# Fitting an antibody to a ribosomal subunit interface protein

An arginine sits between an aspartate and a tyrosine on a helix of our target, the ribosomal subunit interface protein from Actinomycetes. Arginine is a versatile residue: its flat, positively charged tip can form salt bridges, donate hydrogen bonds or lie against a ring.

The target sequence: MDYIQVSLAEAIPEQARDYASARIGSLDRYAPERIDFAWVNLTSDKAVIHAHARFDLKWVEVQAYAEANTVTEVIDLLRERMRRQLVSMHN

The starting binder, an antibody Fv: VH: QVQLVQSGAEVKKPGASVKVSCKAFGYTFTDSVIHWVRQAPGQGLEWVGWINALFGVTNYAQKFQGRVTMTRDTSISTAYMELSRLRSDDTAVYYCAREPLGPDRLDIWGQGTMVTVSS VL: DIQMTQSPSSVSASVGDRVTIACRASESIWKNLNWYQQRPGKAPQLLIYAASNLQSGVPSRFSGSGSGTDFTLTINSLQPEDFATYYCQQSFLYPDTFGGGTKLEIK

Predicted starting complex, target first:
């Protein structure tokens, strides 16, 4: 994975950046090709944290969304949803 | 039942290359990532890299970049690691290990392949 | 790279004893830590994943705990087959790094 950008809304603890970068960044091993760019965005609405990810591959993009009450839960759920989409891509 | 079986020990001179094989049994080979980990005599474990068995995509530890090549042949459920320009500090047991789909862990290991590099 | 420090480097204990092995990461790895057992002349075997989850088929006398930077493997009621070297491994950031190992000797 060449680049991963993490965007956090003000209410999200800065420590979420390192966790998101590591957990989402490790998905490159499930991808059918090199991932050129990855974006992860976390926002909050009251107690709910919203997470969105997009991977740009050469010919296609892969996206996923998750909601949870904690940073670690939402990032782990997002990771699993992205992983399932990547593994479903066959050559 | 589920196992990884590696090729036999190798003795090499400095500057040579070695290719180690790792054959999978008892599970769907393409449903895994194969990691390579080495252990110098009397030392700990050192990660070399991985190959995705389905797609053939690889990632190498920076220390080995440019000298290691990982491949696989899905028709015989076999992964390979080739290390070139060998030097004496490459002497180690080389393990292949399976990462199943799911949590990041190495749940099945091959028996290891001793590679000895001596002048 | 994330450095993993194990302590002690070796321990000698009797059958039936409780043994505790520590592992420390140079930076937070959250719960992304695995424990492996390596018997002499054998490949490593997975014991614990994600800090505290027991791998299928591993005896319940093994347990793991911790998060962040400090982790512990505990063996209750030590058995003769537990003679081995134990390694922790972080699975948070590449390159995956291992601790230096803890050699357990059974009297």
């Amino acid at each position: 994975m060449d680049y991963i950008q993490v965007s956090l809304a003000e209410a999200i603890p800065e420590q979420a950046r390192d966790y998101a970068s590591a957990r989402i960044g490790s998905l490159d091993r499930y991808a059918p090709e090199r991932i050129d760019f990855a974006w992860v965005n976390l926002t909050s609405d009251k107690a709910v944290i919203h997470a969105h990810a997009r991977f740009d591959l050469k010919w296609v993009e892969v996206q996923a969304y998750a909601e949870a009450n904690t940073v670690t839960e939402v990032i782990d759920l997002l990771r699993e949803r992205m992983r399932r989409q990547l593994v479903s891509m066959h050559n | 039942q589920v196992q990884l079986v590696q090729s036999g020990a190798e003795v090499k001179k400095p500057g040579a290359s070695v290719k180690v094989s790792c054959k999978a049994f008892g599970y769907t080979f393409t449903d895994s990532v194969i990691h390579w980990v080495r252990q110098a005599p009397g030392q700990g474990l050192e990660w070399v890299g991985w190959i995705n068995a389905l797609f053939g995509v690889t990632n190498y530890a920076q220390k080995f970049q440019g000298r290691v090549t990982m491949t696989r042949d899905t028709s015989i459920s076999t992964a390979y690691m080739e290390l070139s320009r060998l030097r004496s500090d490459d002497t180690a047991v080389y393990y292949c290990a399976r990462e199943p789909l799911g949590p990041d862990r190495l749940d099945i290991w091959g028996q290891g392949t001793m590679v000895t590099v001596s002048s | 790279d994330i450095q993993m420090t194990q302590s002690p480097s070796s321990v000698s204990a009797s059958v039936g004893d409780r043994v505790t092995i520590a592992c420390r990461a140079s930076e937070s790895i959250w719960k992304n830590l695995n424990w492996y057992q390596q018997r002499p002349g054998k490949a490593p075997q997975l014991l614990i994943y994600a800090a505290s989850n027991l791998q299928s088929g591993v005896p319940s006398r093994f347990s793991g705990s911790g998060s962040g930077t400090d982790f512990t493997l505990t063996i209750n009621s030590l058995q003769p087959e537990d003679f081995a070297t134990y390694y922790c491994q972080q699975s948070f950031l590449y390159p995956d790094t291992f601790g230096g190992g803890t050699k357990l000797e059974i009297k």

Binder residues carry H: for the heavy chain or L: for the light chain, and target residues have no prefix. Numbering runs sequentially along each chain and follows no antibody scheme. Each candidate is compared with the parent sequence, the best design up to that point. Nothing is measured in a lab: every structure and every effect comes from a computational prediction.

## 1. H:V33Q + L:N32I + L:Y94E

Predicted binding is weaker with H:V33Q + L:N32I + L:Y94E. The changes make CDR-H1 more polar, CDR-L1 more hydrophobic and CDR-L3 more acidic. The model cannot reliably place either the start or this candidate on the target, so contacts offer no explanation.

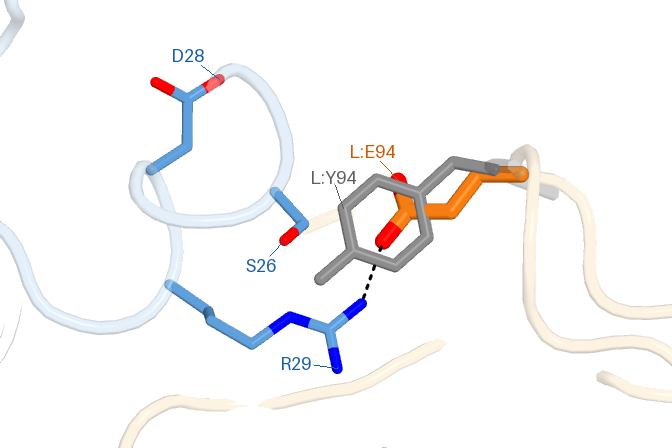
L:Y94E with target residues S26, D28 and R29, showing the old side chain in gray, the new one in orange and the target in blue. The close-ups each come from a single predicted structure, whose polar contacts are dashed; some don't hold up in repeat predictions, and the text doesn't count them.

## 2. H:N52D + H:L101D + L:N32D

The combination H:N52D + H:L101D + L:N32D is computed to be unfavorable. It adds a negative charge to each of CDR-H2, CDR-H3 and CDR-L1. The binder's position remains uncertain, and no single aspartate can be blamed.

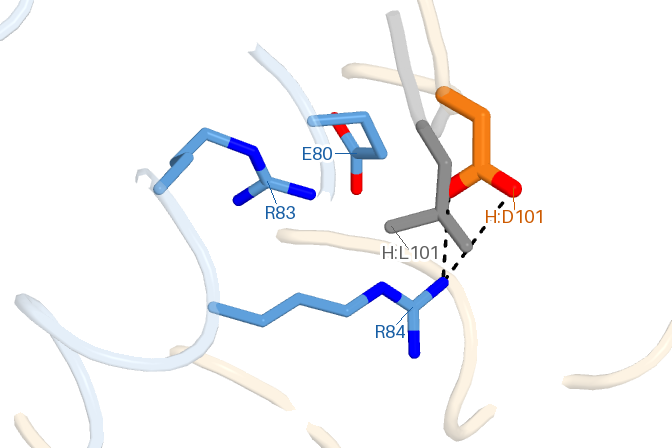
H:L101D with E80, R83 and R84, the old binder overlaid on the new pose.

## 3. H:D104Y

H:D104Y is predicted to impair binding. A bulky, neutral ring replaces an acid in CDR-H3. Losing that charge might matter against a target rich in arginine, but there is no dependable structure to check the idea against.

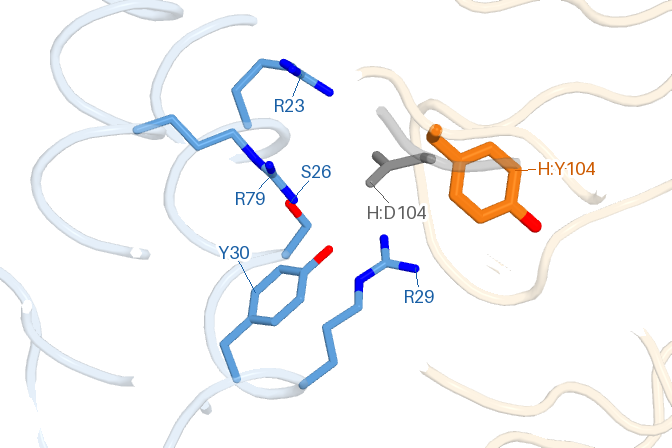
H:D104Y with R23, S26, R29, Y30 and R79.

## 4. H:D104Y + L:F92P

With H:D104Y + L:F92P, the antibody is less likely to bind, by the model. The same tyrosine now comes with a CDR-L3 proline, which removes an aromatic ring and restricts the backbone. The complex is still too uncertain to interpret.

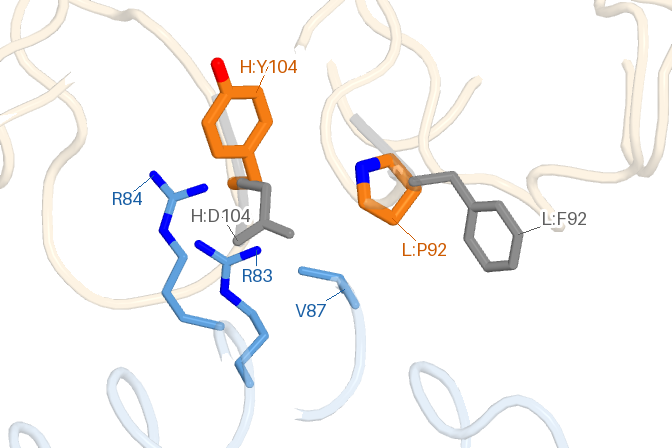
H:D104Y + L:F92P with R83, R84 and V87, the old binder overlaid on the new pose.

## 5. H:G102F

H:G102F makes predicted binding weaker. Glycine permits turns that other residues find difficult, so phenylalanine may strain or crowd CDR-H3, though no trustworthy contacts support this. The start remains the parent sequence.

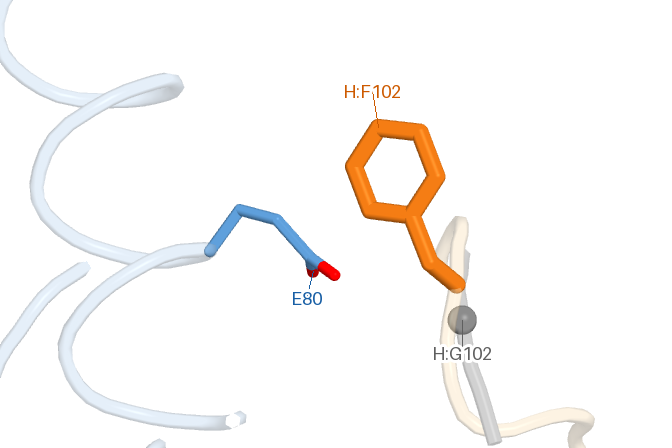
H:G102F with target residue E80.

## 6. L:D96W

Predicted binding is far stronger with L:D96W. The antibody now settles into a well-defined position, with the new CDR-L3 tryptophan lying against R29, the arginine between D28 and Y30.

An aspartate might seem the natural partner for arginine. Tryptophan, however, offers a broad, electron-rich face, which probably suits both the charged tip and the hydrocarbon stem. This candidate becomes the parent sequence.

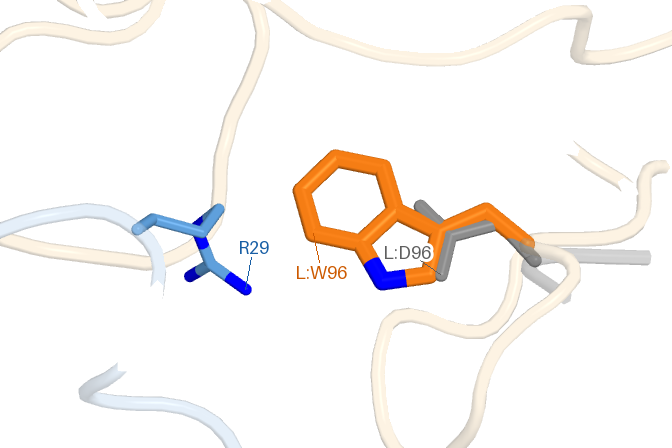
L:D96W with target residue R29.

## 7. H:V57K

H:V57K is computed to be unfavorable. The CDR-H2 valine only grazes the target loop at A31, P32 and E33. Lysine reaches D28, resting against it and forming both a salt bridge and a hydrogen bond to its backbone. L:W30 also gains contact with T72.

Meanwhile, D28 loses its packing with H:W50 and its hydrogen bond from L:Y94. In this background, the new salt bridge may not repay those losses, and the change is set aside.

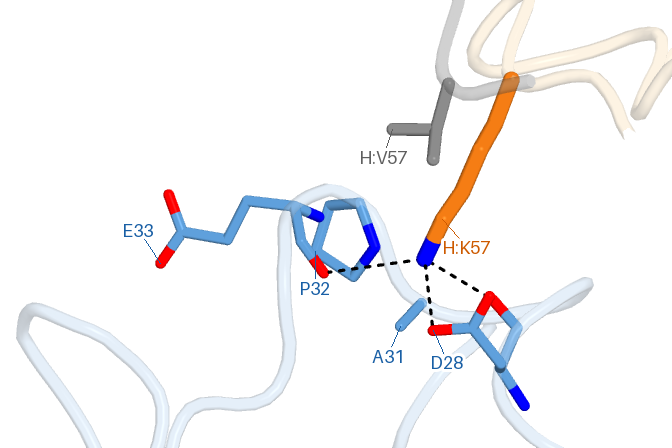
H:V57K with D28, A31, P32 and E33.

## 8. H:T30F + L:Y94D

H:T30F + L:Y94D is predicted to impair binding severely. In the parent sequence, H:T30 in CDR-H1 has no consistent target contact, while L:Y94 hydrogen-bonds to D28 and R29. After the changes, the model can no longer place the antibody with confidence. Losing the tyrosine's bonds is a plausible cause, but the added phenylalanine could also contribute.

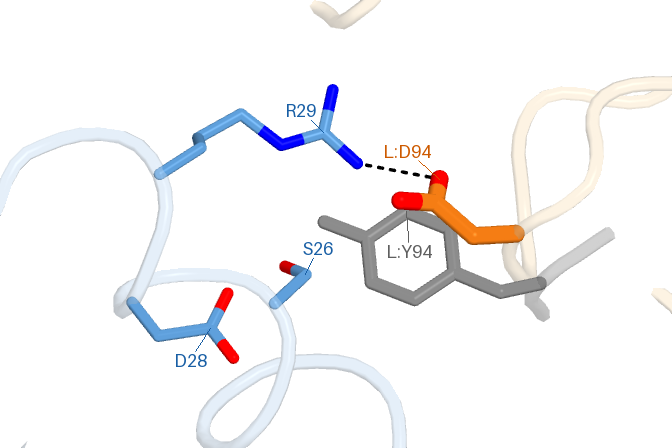
L:Y94D with S26, D28 and R29.

## 9. L:F92D

By the model, L:F92D leaves the antibody far less likely to bind. The CDR-L3 phenylalanine rests on Y19 and A22 along a target helix, and with aspartate there, no reliable binding position remains. This largely nonpolar patch probably needs a hydrophobic cover, and nearby D18 may also repel an acid.

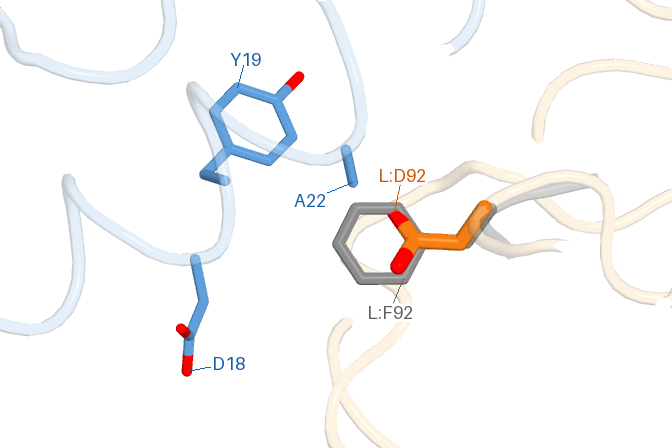
L:F92D with D18, Y19 and A22.

## 10. L:N32L

L:N32L is predicted to improve binding. The CDR-L1 asparagine hydrogen-bonds to R23, whereas leucine packs against it. A surface hydrogen bond competes with water, so covering the arginine's long side chain may be worth more. The earlier isoleucine here came with two other changes and without L:W96, making it a poor comparison. Leucine joins the parent sequence.

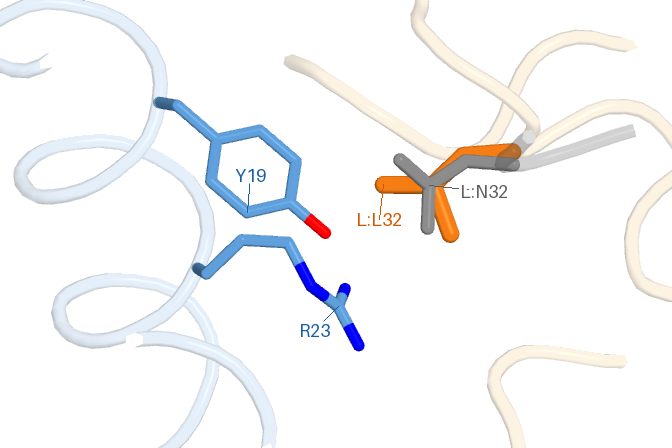
L:N32L with Y19 and R23.

## 11. H:L101G

Predicted binding is essentially unchanged by H:L101G. The CDR-H3 leucine touches Y30, V87 and H90, and its backbone hydrogen-bonds to R83. Glycine only brushes Y30 and R83, while L:W30 picks up Q15. The contacts do not readily explain why losing so much costs so little. The parent sequence keeps its leucine.

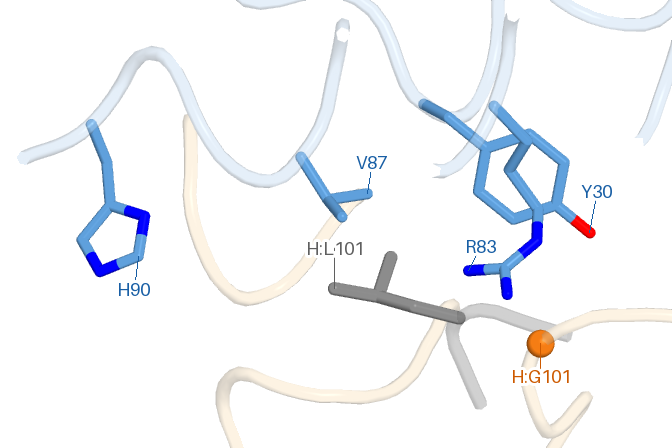
H:L101G with Y30, R83, V87 and H90.

## 12. H:V57K + H:L101F + H:P103T

Together, H:V57K + H:L101F + H:P103T are computed to be favorable. Where H:V57 leans on E33, lysine forms a salt bridge with D28 and hydrogen-bonds to the backbones of D28 and E33. H:F101 packs against Y30, R83 and V87, giving up leucine's H90 contact and backbone bond to R83. H:T103 skims Y30, where proline makes no lasting contact.

Elsewhere, H:F55 gains V87, L:W30 gains Q15, and the H:G102 backbone bonds to R79. D28 again loses H:W50 and L:Y94. Since the lysine alone is unfavorable in an earlier parent sequence, its value may depend on its surroundings. All three changes carry forward and share the credit.

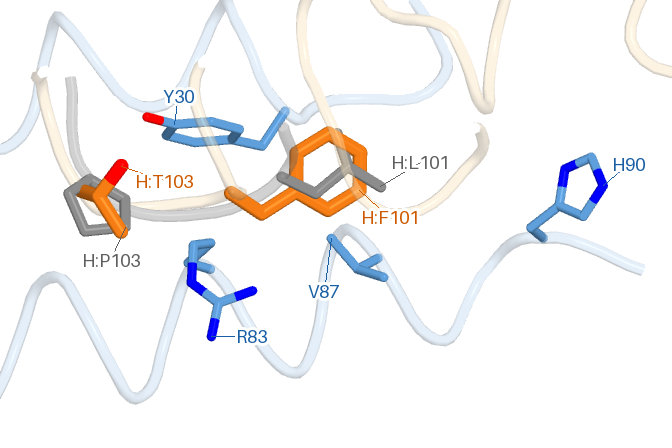
H:L101F + H:P103T with Y30, R83, V87 and H90.

## 13. H:F55L + H:F101V + L:F92M

With H:F55L + H:F101V + L:F92M, predicted binding is much weaker. H:F55 in CDR-H2 spans Y30, A31, P32, V87 and H90, but leucine reaches only Y30 and P32. H:V101 keeps Y30 while losing R83 and V87, and L:M92 keeps A22 while losing Y19.

H:V33 also parts from R29 and Y30, and one H:K57 hydrogen bond shifts from the backbone of E33 to that of A31. The three rings seem to provide coverage that these aliphatic side chains cannot match, though their individual shares are unknown.

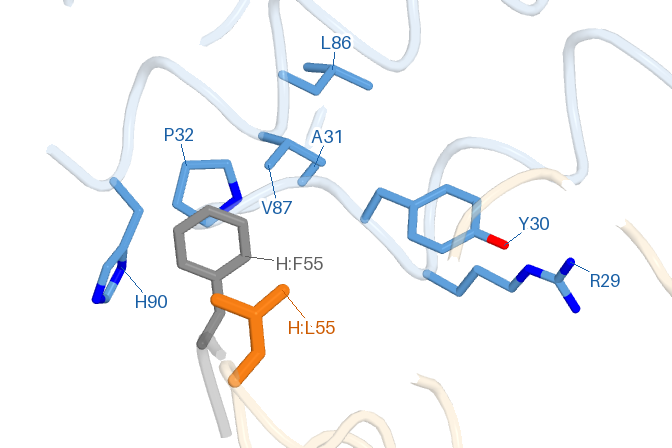
H:F55L with R29, Y30, A31, P32, L86, V87 and H90.

## 14. H:A53G + L:Y94E

H:A53G + L:Y94E makes the antibody more likely to bind, by the model. Position H:53 in CDR-H2 has no stable target contact before or after. At L:94, tyrosine's packing and hydrogen bond with R29 give way to a salt bridge.

Charge pairing is an appealing explanation, but glycine could also help by relaxing its loop. The same glutamate appears in the unfavorable first candidate, with different companions and a different parent sequence. Here both changes are kept.

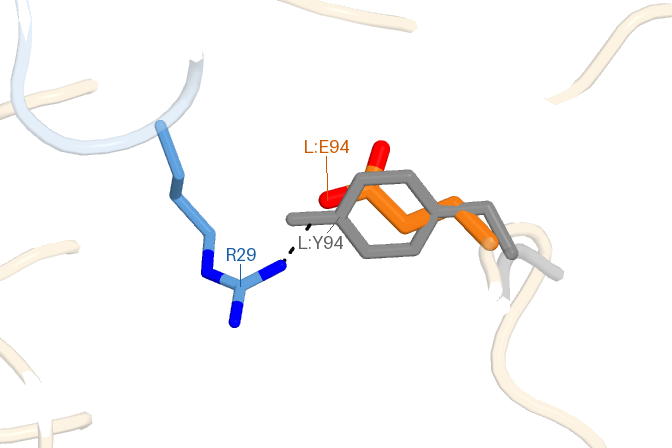
L:Y94E with target residue R29.

## 15. H:E99D

H:E99D is predicted to impair binding. The CDR-H3 glutamate lies against R29 and Y30, forming a salt bridge with the first and a hydrogen bond with the second. Aspartate has the same charge but is one carbon shorter, and it scarcely reaches R29.

L:W96 loses R29 as well, and the bond from H:G102 to R79 disappears, although H:K57 adds packing with D28. Reach appears to matter here, and glutamate stays.

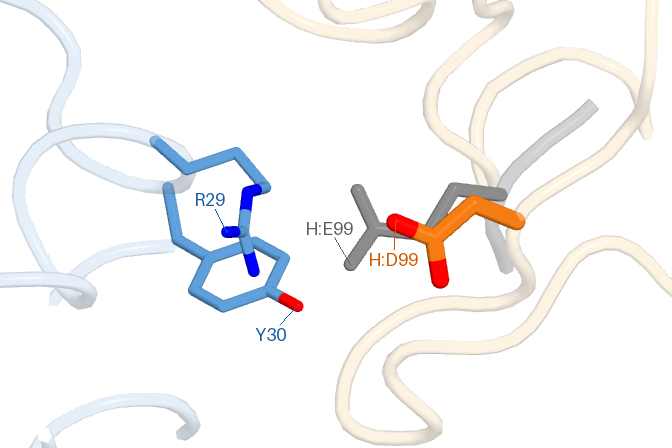
H:E99D with R29 and Y30.

## 16. H:F55Y

H:F55Y is computed to be roughly neutral. Tyrosine retains the ring's contacts with Y30, A31, P32 and H90, loses its packing with V87, and hydrogen-bonds to the backbones of L86, V87 and H90. Those bonds may merely offset the cost of taking a hydroxyl out of water. Phenylalanine is retained.

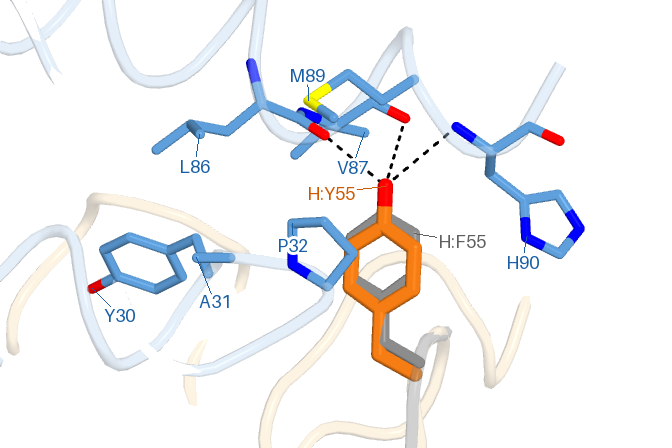
H:F55Y with Y30, A31, P32, L86, V87, M89 and H90.

## The resulting design

Candidate 14 is the best overall, with a confidently modelled interface and far stronger predicted binding than the start. It carries H:A53G + H:V57K + H:L101F + H:P103T + L:N32L + L:Y94E + L:D96W.

Its sequence: VH: QVQLVQSGAEVKKPGASVKVSCKAFGYTFTDSVIHWVRQAPGQGLEWVGWINGLFGKTNYAQKFQGRVTMTRDTSISTAYMELSRLRSDDTAVYYCAREPFGTDRLDIWGQGTMVTVSS VL: DIQMTQSPSSVSASVGDRVTIACRASESIWKLLNWYQQRPGKAPQLLIYAASNLQSGVPSRFSGSGSGTDFTLTINSLQPEDFATYYCQQSFLEPWTFGGGTKLEIK

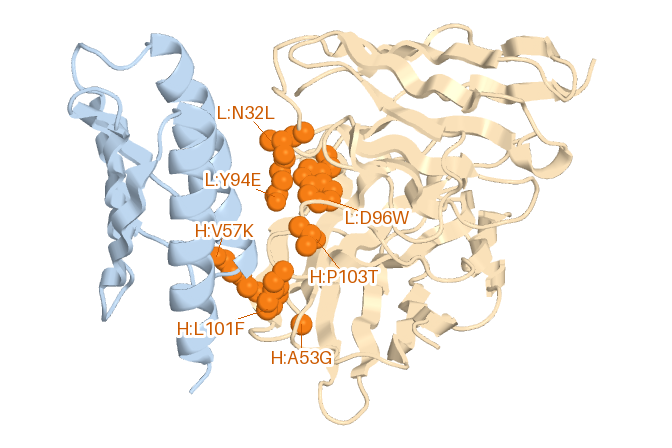
The whole final complex, with the target in pale blue, the binder in pale orange and side chains that differ from the start as orange spheres.

## What this target wants from a binder

The predictions favor surrounding R29 with rings and acids. Tryptophan at L:96 has the clearest support, and H:W50 and H:V33 add packing. Glutamates at H:99 and L:94 supply salt bridges, while H:N52 holds the arginine's backbone. The acid H:D104 pairs with R23, R29 and R79.

Around that center, the model prefers broad hydrophobic cover: aromatic rings at H:55 over Y30 through P32 and at L:92 over Y19 and A22, plus leucine at L:32 against R23. L:W30 extends the interface to Q15, Y19 and T72. H:F101 and H:K57 are supported only as part of a combination, and H:101 tolerates even glycine in an earlier parent sequence.

The predictions argue against shortening H:E99, putting an acid at L:92 or replacing the three interface phenylalanines together with aliphatic residues. With less structural evidence, they also discourage bulky rings at H:102 and H:104. Finally, an extra hydrogen bond or salt bridge does not guarantee stronger predicted binding, so weigh each against the contacts it displaces.